# Shaping a nanobody against a Spo0A-domain protein

The target was a protein from Eubacteriales containing a C-terminal domain of the sporulation initiation factor Spo0A; the sequence used may cover only one domain. The site was largely helical, drawing on the target's N-terminal stretch, a middle helix and a helix near the C-terminus.

Target sequence: MDAEQLLRHLGATGRLVGFQYAAYMIDRVVREPNDIQLITKRLYPETARRFHTSASAVERAVRTLVRVIWQKEDHSFFNEVVGVPLTHSPSVSDFIDMSAAFLRRLNAQENTDESAYPSK

Starting nanobody (VHH): QVQLVEYGGGSVQAGGYLRLSCVASGSISSFSLLGWYRQAPGKERELVASITGGGVTAYADSVKGRFTISRDNAKNTVYLQMNSLKPEDTAVYYCAAVTIKPEFTMYWGQGTQVTVSS

Folding the sequences together gives this model.
């Protein structure tokens, strides 16, 4: 599963400006988990450069995306991804981190050696 | 332990259709995510389609618009409707299920062969 597929499962659509920004940042944090600690100094500016916008526009667009996901009538899958029922909307940083952590765990299980996982 | 069994694989000509079924030994309403993966000879296994407990679907770009995942909780069954089949869809198709609690666990079926000839 990639970040765009996860975002669609969370109830986001590609029509939201922040969709592409969130997908890029989630994929970055999947590969480099420590980049979440540098969201303001690295992730926002680098995302802004890639998409020809400002770091503040990236943050606002992703915050809007998170709000849309949180306001879905059924966000039960989001609660399962984070592992606990949330009582309030997560921050952009927490959202990116938890989404990347879910994808890392899923990717590890996809690569686990199983009897139903044939060689070639 | 949960067992998953795939049905409906076979051979079809390009432009044809198949419907895969995956029957679970237990309730599928307990899974956070259900999906279909495929693996062609010499290729890595790839996620084709997935569906959440709430019924939200997602697809690989290569199958979008041609394949449809669905579920029937009463029958403990997940389906993959495959339309407009192409030779590049030839693979072993695996059903998969994910539980997140109490531990993140992924279950696999044995796989079913799909062959699309030109």
């Amino acid at each position: 599963m990639d970040a765009e597929q996860l975002l669609r499962h969370l109830g986001a659509t590609g029509r939201l400006v922040g969709f592409q920004y969130a997908a890029y940042m989630i994929d970055r944090v999947v590969r480099e988990p420590n980049d979440i600690q540098l969201i303001t100094k690295r992730l926002y500016p680098e995302t802004a450069r890639r998409f020809h916008t400002s770091a503040s526009a990236v943050e606002r667009a992703v915050r809007t995306l998170v709000r849309v996901i949180w306001q879905k009538e059924d966000h039960s899958f989001f609660n399962e991804v984070v592992g606990v029922p949330l009582t309030h909307s997560p921050s952009v940083s927490d959202f990116i981190d938890m989404s990347a952590a879910f994808l890392r765990r899923l990717n590890a299980q996809e690569n686990t050696d199983e009897s139903a996982y044939p060689s070639k | 332990q949960v067992q998953l069994v795939e049905y409906g694989g076979g051979s079809v000509q390009a432009g044809g259709y198949l419907r895969l079924s995956c029957v679970a030994s237990g309730s599928i309403s307990s899974f956070s995510l259900l999906g279909w993966y495929r693996q062609a000879p010499g290729k890595e296994r790839e996620l084709v389609a997935s569906i959440t407990g709430g019924g939200v679907t997602a697809y690989a770009d290569s199958v979008k618009g041609r394949f449809t995942i669905s579920r029937d909780n009463a029958k403990n069954t997940v389906y993959l409707q495959m339309n407009s089949l192409k030779p590049e869809d030839t693979a072993v198709y695996y059903c998969a299920a994910v539980t997140i609690k109490p531990e993140f666990t992924m279950y696999w079926g044995q796989g079913t062969q799909v062959t699309v000839s030109s």

All structures and effects on binding described here were computed, and none was observed in an experiment. Residues are numbered sequentially along each chain, without an antibody numbering scheme. Each candidate was made from the current lead, the best design up to that point, and compared with it.

## CDR1 and the hydrophobic patch

The first candidate, L33->I/G54->H, was predicted to weaken binding greatly. In the starting nanobody, L33 of CDR1 rested against target M1, H9 and F77, while G54 of CDR2 only grazed target D74. The candidate could not be placed reliably on the target. Isoleucine branches closer to the backbone than leucine, and histidine adds a ring where glycine has no side chain. Either change might have spoiled the fit, and the pairing left their effects unresolved.

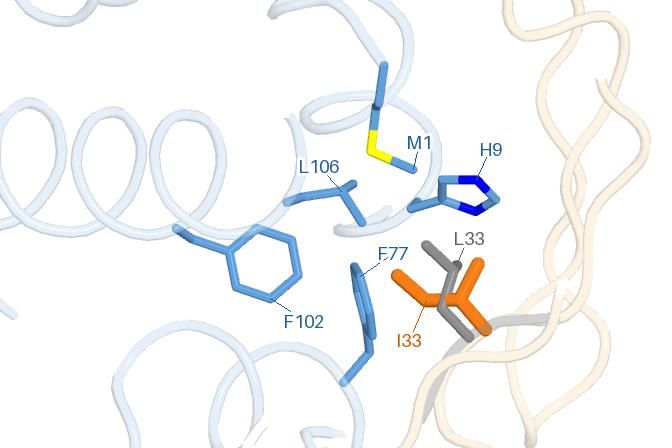
L33->I beside target M1, H9, F77, F102 and L106, with the old side chain in gray, the new one in orange and target residues in blue. Each close-up shows one of several predicted models, with close polar atoms joined by dashes; the text follows the consensus of the predictions, so the two can differ.

A large loss of predicted binding also followed L33->R/F104->V, again with no dependable model of the complex. Arginine brought a charge to a position facing mostly nonpolar neighbors. Valine shortened the CDR3 side chain that had lain against target F102, R105, L106 and Q109. Burying a charge is usually costly, which made R33 a plausible cause, though it was not tested alone.

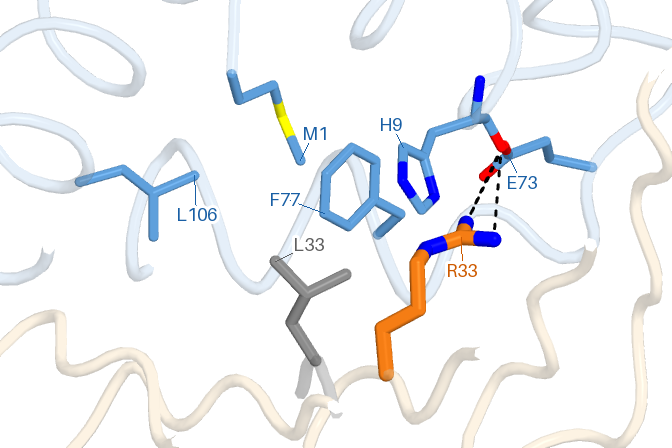
L33->R with target M1, H9, E73, F77 and L106.

## CDR3 along the C-terminal helix

T105->I left predicted binding about unchanged. The nanobody's T105 had no consistent contact with the target, and isoleucine merely brushed target Q109 and A116. Added hydrophobic surface generally helps only when it can be buried, and little of it seemed to be buried here. Threonine was retained.

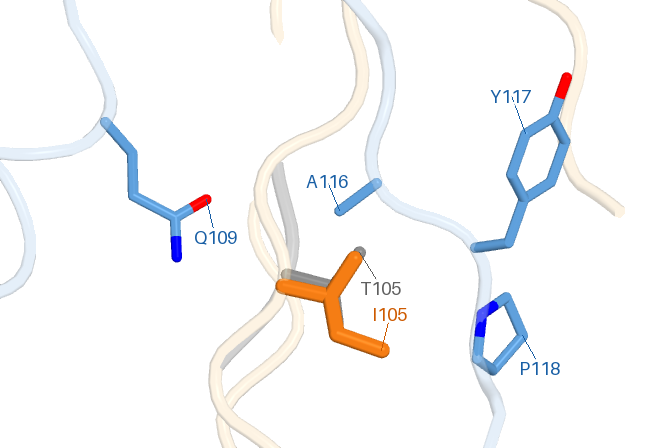
T105->I with target Q109, A116, Y117 and P118.

Next door, M106->F was predicted to make little difference to binding. Both methionine and phenylalanine lay against target L106, Q109 and E110. Elsewhere in the nanobody, L33 gained contact with target L106, and framework W108 with target E110. The ring was evidently accommodated, but the extra packing brought no clear advantage, and the current lead stayed as it was.

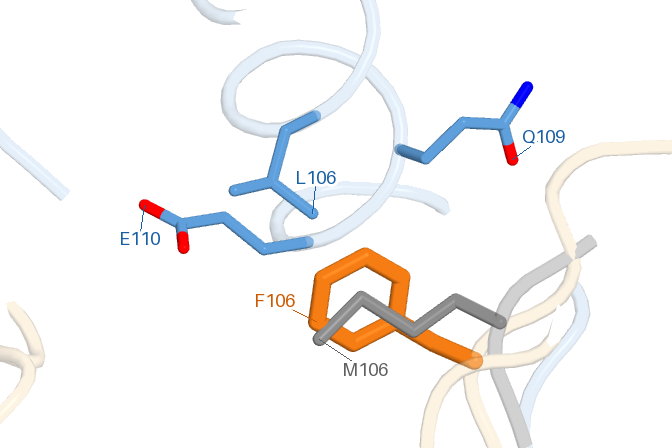
M106->F against target L106, Q109 and E110.

## CDR2 and its neighbors around target H9

The replacement T57->P was predicted to strengthen binding, and this candidate became the current lead. Threonine had lightly touched target H9, and proline touched R8 and H9 just as lightly, so direct contact explained little. Position 57 did, however, lie between two nanobody residues that engaged the target: V56, whose backbone hydrogen-bonded to H9, and A58, which packed against Q5 and H9. Proline restricts backbone rotation and may have held this stretch in a suitable shape.

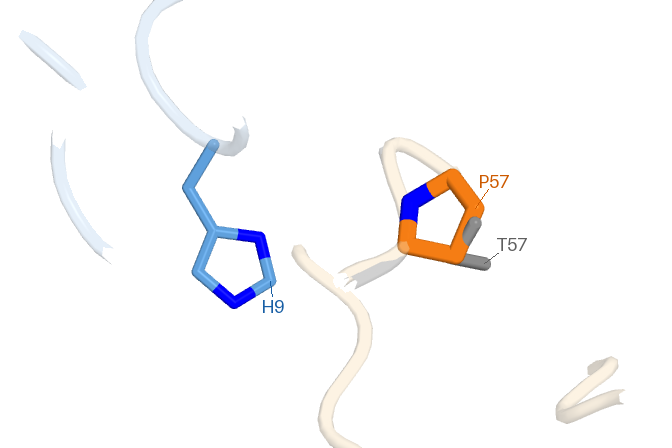
T57->P near target H9.

S50->H was predicted to weaken binding sharply. The small hydroxyl group of S50 in CDR2 had formed a hydrogen bond to target H9, and with histidine in its place no convincing bound arrangement emerged. Histidine can also form hydrogen bonds, but it needs much more room and presents its polar atoms farther from the backbone. The result suggested that size and geometry mattered here as well as polarity.

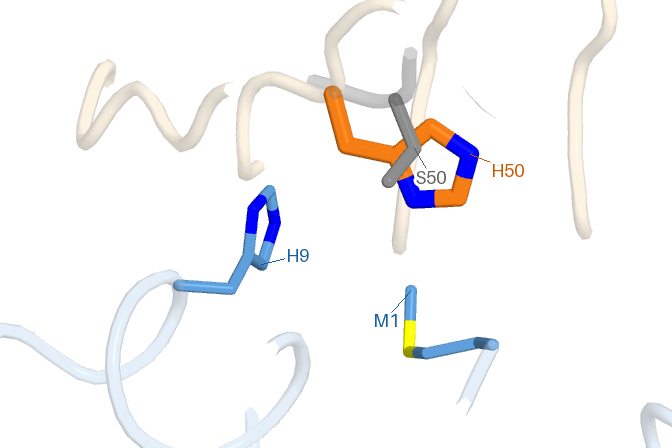
S50->H with target M1 and H9.

The candidate S50->T/I100->K was likewise predicted to weaken binding severely, and its position on the target was uncertain. Threonine preserved the hydroxyl at position 50 but added a methyl group beside it. Lysine replaced a CDR3 isoleucine that had packed against target E80 and F102. Although the acidic E80 might seem a natural partner for lysine, a charged side chain could have been a poor substitute against F102. Neither replacement could be singled out as the cause.

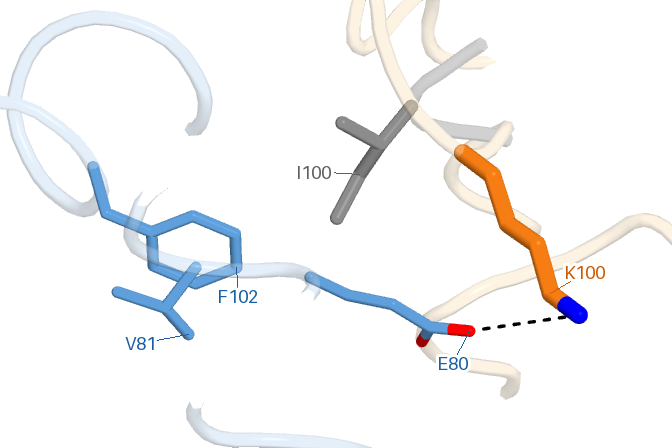
I100->K with target E80, V81 and F102.

With Y59->S/M106->Q, predicted binding was again much weaker, although this time the contacts could be traced. In CDR2, the backbone hydrogen bond from Y59 to target Q5 gave way to a glancing contact, and neighboring A58 lost its packing on Q5. In CDR3, Q106 kept contact with target Q109 and added a backbone hydrogen bond to it, but no longer packed against target L106 or E110. The new bond apparently did not offset the losses in the two regions. The change at position 59 also suggested that a side chain can influence a bond made by its backbone.

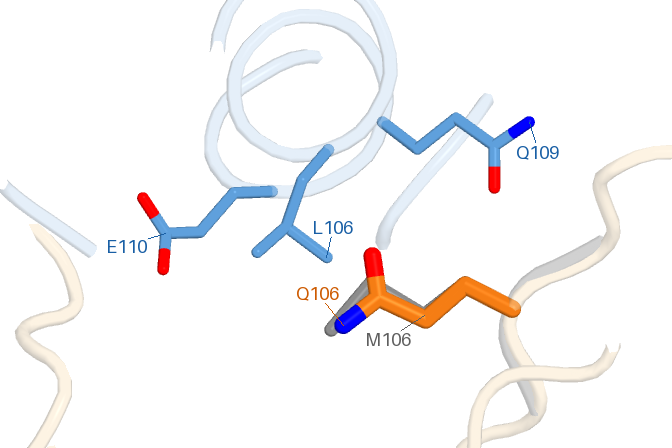
M106->Q with target L106, Q109 and E110.

L33->N/T52->S was predicted to weaken binding by a wide margin and yielded no trustworthy complex. In the current lead, L33 touched target M1, H9, F77 and F102, while T52 of CDR2 touched H9 and F77. Asparagine made the first position polar, and serine removed a methyl group from the second. Together they probably stripped nonpolar cover from the same patch around target H9 and F77, though their separate shares were unknown.

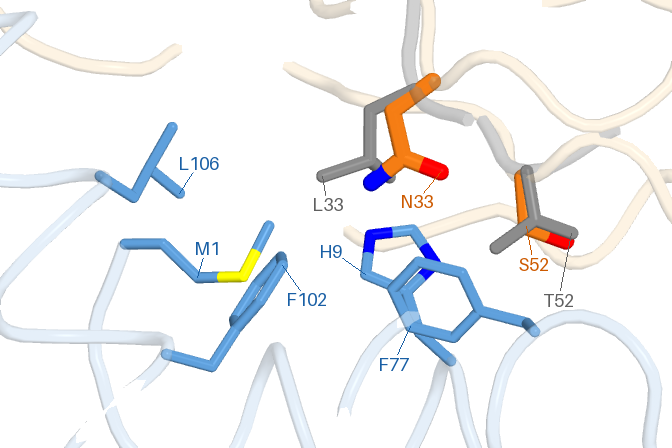
L33->N/T52->S laid onto the earlier design's pose, with target M1, H9, F77, F102 and L106.

## The CDR3 face near target L106

M106->F, now made in the presence of P57, was predicted to strengthen binding. Phenylalanine again took over methionine's contacts with target L106, Q109 and E110, and the nanobody's L33 again reached target L106. This time, framework R45 also formed a hydrogen bond to the backbone of target E110. The broad, rigid ring may have helped the surrounding residues settle against the helix. Since the same replacement had been neutral earlier, its benefit might have depended on the background, or might have reflected variation between predictions. The candidate, carrying P57 and F106, became the current lead.

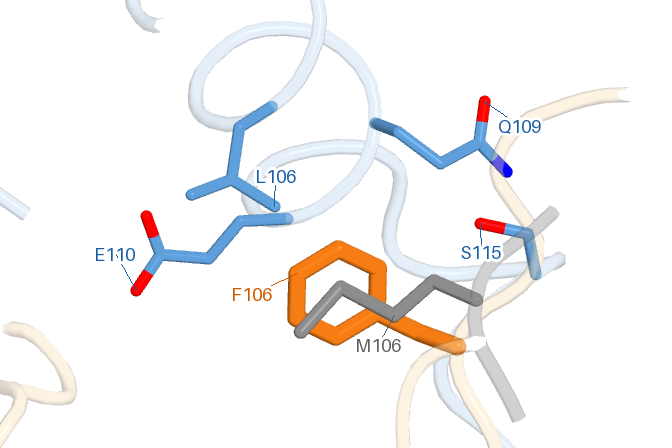
M106->F with target L106, Q109, E110 and S115.

Enlarging the nearby aromatic residue through F104->W had essentially no predicted effect on binding. Tryptophan met the same target residues as phenylalanine: F102, R105, L106 and Q109. The position thus had room for a larger ring system, but the extra surface found no new partner. Phenylalanine stayed.

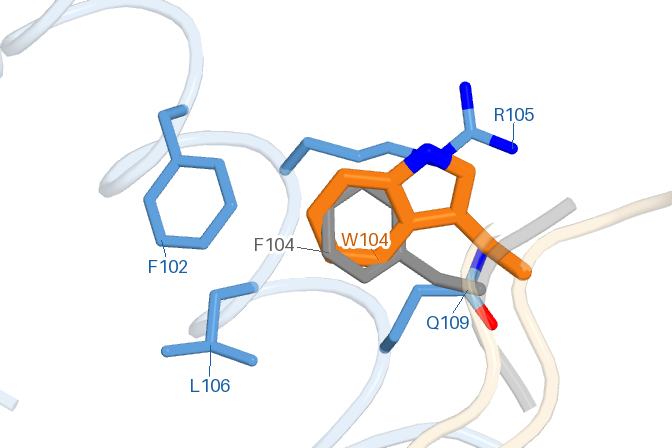
F104->W against target F102, R105, L106 and Q109.

## The CDR2 turn and strand

G54->F was predicted to weaken binding. Glycine had only skimmed target D74, whereas phenylalanine packed against target S76. At the same time, the backbone hydrogen bond between nanobody Y59 and target Q5 disappeared. Glycine allows backbone angles that other residues adopt poorly, so replacing it may have distorted CDR2, trading a useful bond for a less useful contact. This reading also fitted the earlier candidate containing H54, without establishing that histidine had caused that loss.

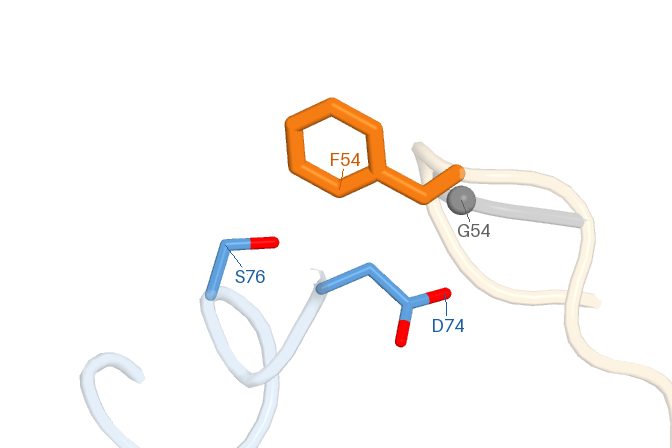
G54->F near target D74 and S76.

Predicted binding held roughly steady with V56->L. Leucine preserved both the backbone hydrogen bond to target H9 and the packing against it, consistent with a role that either aliphatic side chain could fill. Framework K64 gained a salt bridge to target E4, but exposed charge pairs compete with water and often contribute little. The replacement was not carried forward.

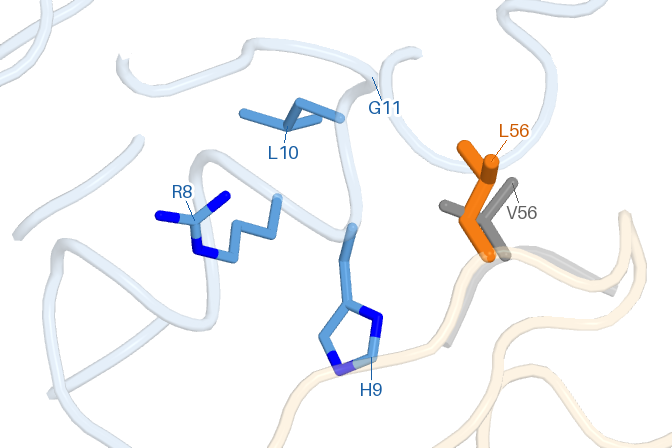
V56->L with target R8, H9, L10 and G11.

For S50->K, the prediction was a drastic weakening of binding, with no reliable placement of the nanobody. A long, charged side chain had replaced the short hydroxyl that bonded to target H9. Histidine and lysine differ considerably in chemistry, yet each alone was heavily penalized here. Their shared feature was greater size than serine, which pointed to a confined space.

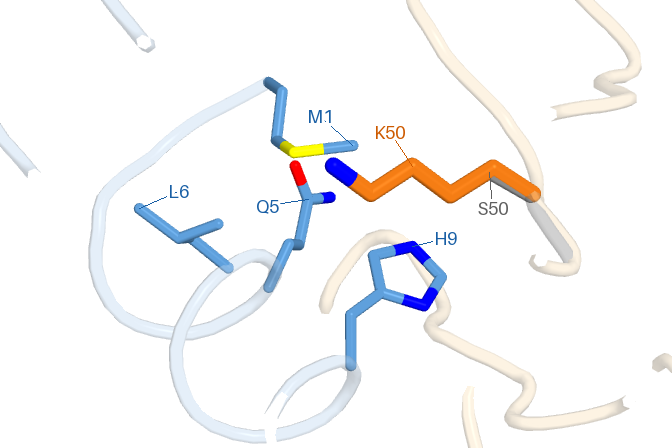
S50->K laid onto the earlier design's pose, with target M1, Q5, L6 and H9.

## CDR3 and the supporting CDR1 loop

The candidate F106->L was predicted to weaken binding. Leucine still lay against target Q109 and E110 but lost the contact with target L106. The loss spread within the nanobody, as L33 parted from target L106 and I100 from target F102. An unfavorable approach between framework D61 and target E4, both acidic, also disappeared, evidently without compensating. Hydrophobicity alone seemed insufficient at this position: methionine and phenylalanine had both reached the target's leucine, and the shorter side chain had not.

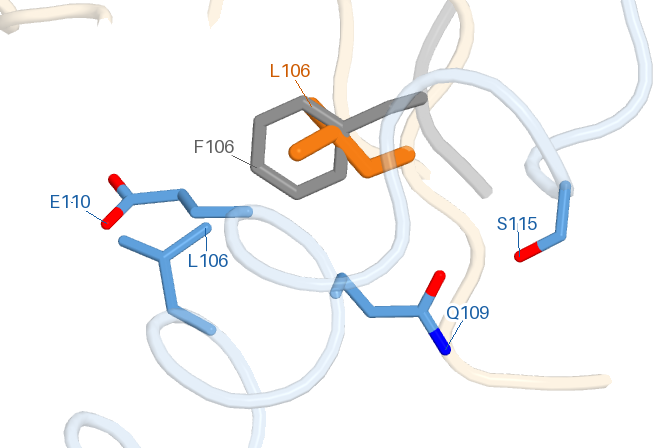
F106->L with target L106, Q109, E110 and S115.

K101->R/F106->R was also predicted to weaken binding. In CDR3, R101 kept the hydrogen bond that lysine had made to the backbone of target G83 and added packing against that residue. R106 remained against target Q109 and E110, but exchanged packing on target L106 for a hydrogen bond to its backbone. No salt bridge to E110 appeared. The two replacements were not separated, but the outcome fitted the pattern seen with glutamine and leucine at position 106, in which lost packing on target L106 accompanied weaker predicted binding.

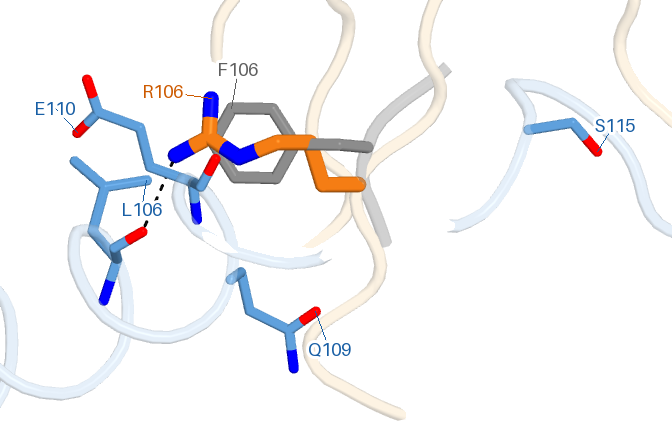
F106->R with target L106, Q109, E110 and S115.

L33->R/F104->Y was predicted to weaken binding profoundly, and no credible complex was obtained. In the current lead, L33 lay against target M1, H9, F77 and L106, and F104 against target F102, R105, L106 and Q109. Tyrosine added only a hydroxyl at a position that had accepted tryptophan. Arginine at position 33, now present in two heavily penalized candidates, was the likelier cause, although the tyrosine hydroxyl could not be ruled out.

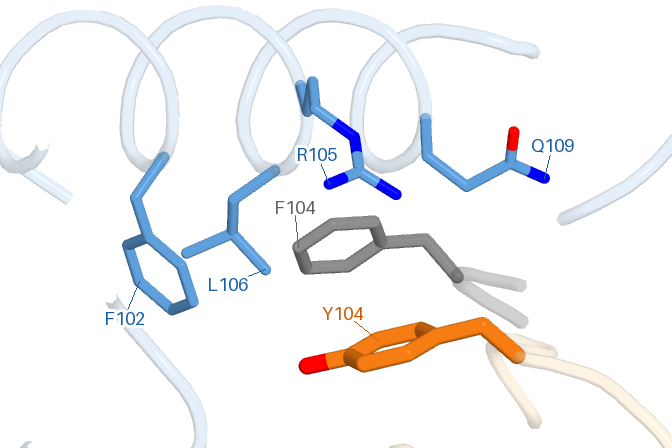
F104->Y laid onto the earlier design's pose, with target F102, R105, L106 and Q109.

The pair S30->R/F104->I was predicted to strengthen binding and became the current lead. Neither serine nor arginine at position 30 of CDR1 made a persistent target contact. I104 kept phenylalanine's contacts with target F102, R105, L106 and Q109, showing that an aromatic ring was not required for them. Isoleucine may have fitted the helix more snugly, or arginine may have acted indirectly, perhaps through long-range attraction to acidic target residues. The contacts did not explain the gain, and both replacements were carried forward together.

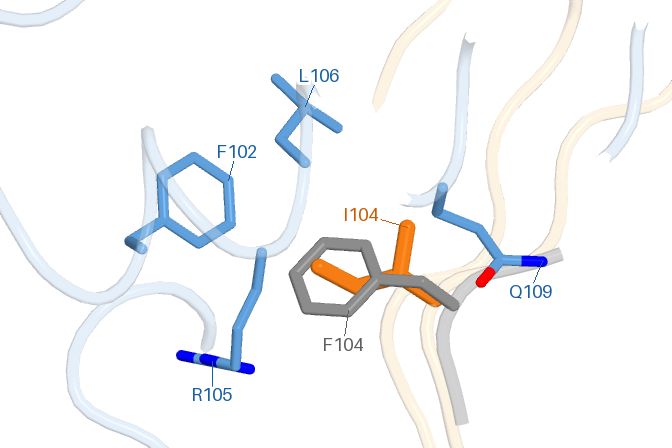
F104->I against target F102, R105, L106 and Q109.

E103->G produced no appreciable change in predicted binding. This CDR3 position had no lasting contact with the target as either glutamate or glycine. Removing the charge and loosening the backbone seemed to matter little there, and glutamate was kept.

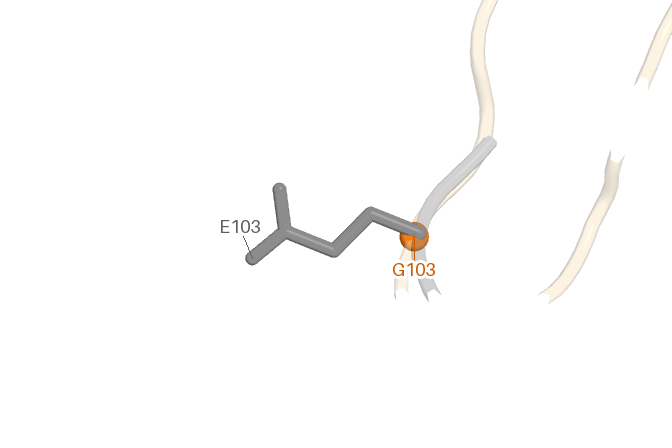
E103->G, with no target residue close enough to be drawn.

## What the target wants from a binder

The best design overall carried S30->R/T57->P/F104->I/M106->F. It was predicted to bind much more strongly than the starting nanobody, and its interface was modelled with confidence.

Final nanobody: QVQLVEYGGGSVQAGGYLRLSCVASGSISRFSLLGWYRQAPGKERELVASITGGGVPAYADSVKGRFTISRDNAKNTVYLQMNSLKPEDTAVYYCAAVTIKPEITFYWGQGTQVTVSS

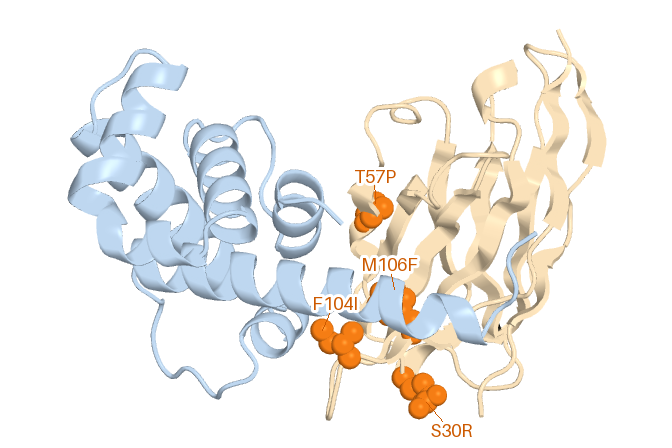
The whole final complex, with the target in pale blue, the nanobody in pale orange and side chains that differ from the start as orange spheres.

Around target H9, the predictions favored a close fit built from compact side chains. Nanobody S50 supplied a hydrogen bond, T52 and A58 supplied packing, and position 56 accepted valine or leucine while bonding through its backbone. Proline was preferred to threonine at position 57, and glycine to phenylalanine at 54. L33 linked this region to the C-terminal helix by touching target M1, H9, F77 and L106. Every candidate that replaced it was predicted to bind far more weakly, although each carried a second replacement.

Along the C-terminal helix, the predictions favored nonpolar CDR3 side chains: isoleucine at 100 against target E80 and F102, a sizable hydrophobic residue at 104, and phenylalanine at 106 reaching target L106. Around this core, nanobody S32 hydrogen-bonded to target E80, framework Y37, R45 and W108 gathered at target E110, and L47 covered target M1. The replacements tried at nanobody positions 103 and 105 made little difference. Like charges remained close between nanobody D61 and target E4, and between nanobody K64 and target R8, and neither binder residue was varied.

The predictions argued most directly against bulk at nanobody position 50 and, with less certainty, against polar or charged residues at 33, 100 and 106. Above all, they favored keeping the close fit around target H9 and the nonpolar cover over target L106, even when a replacement offered a new contact in exchange.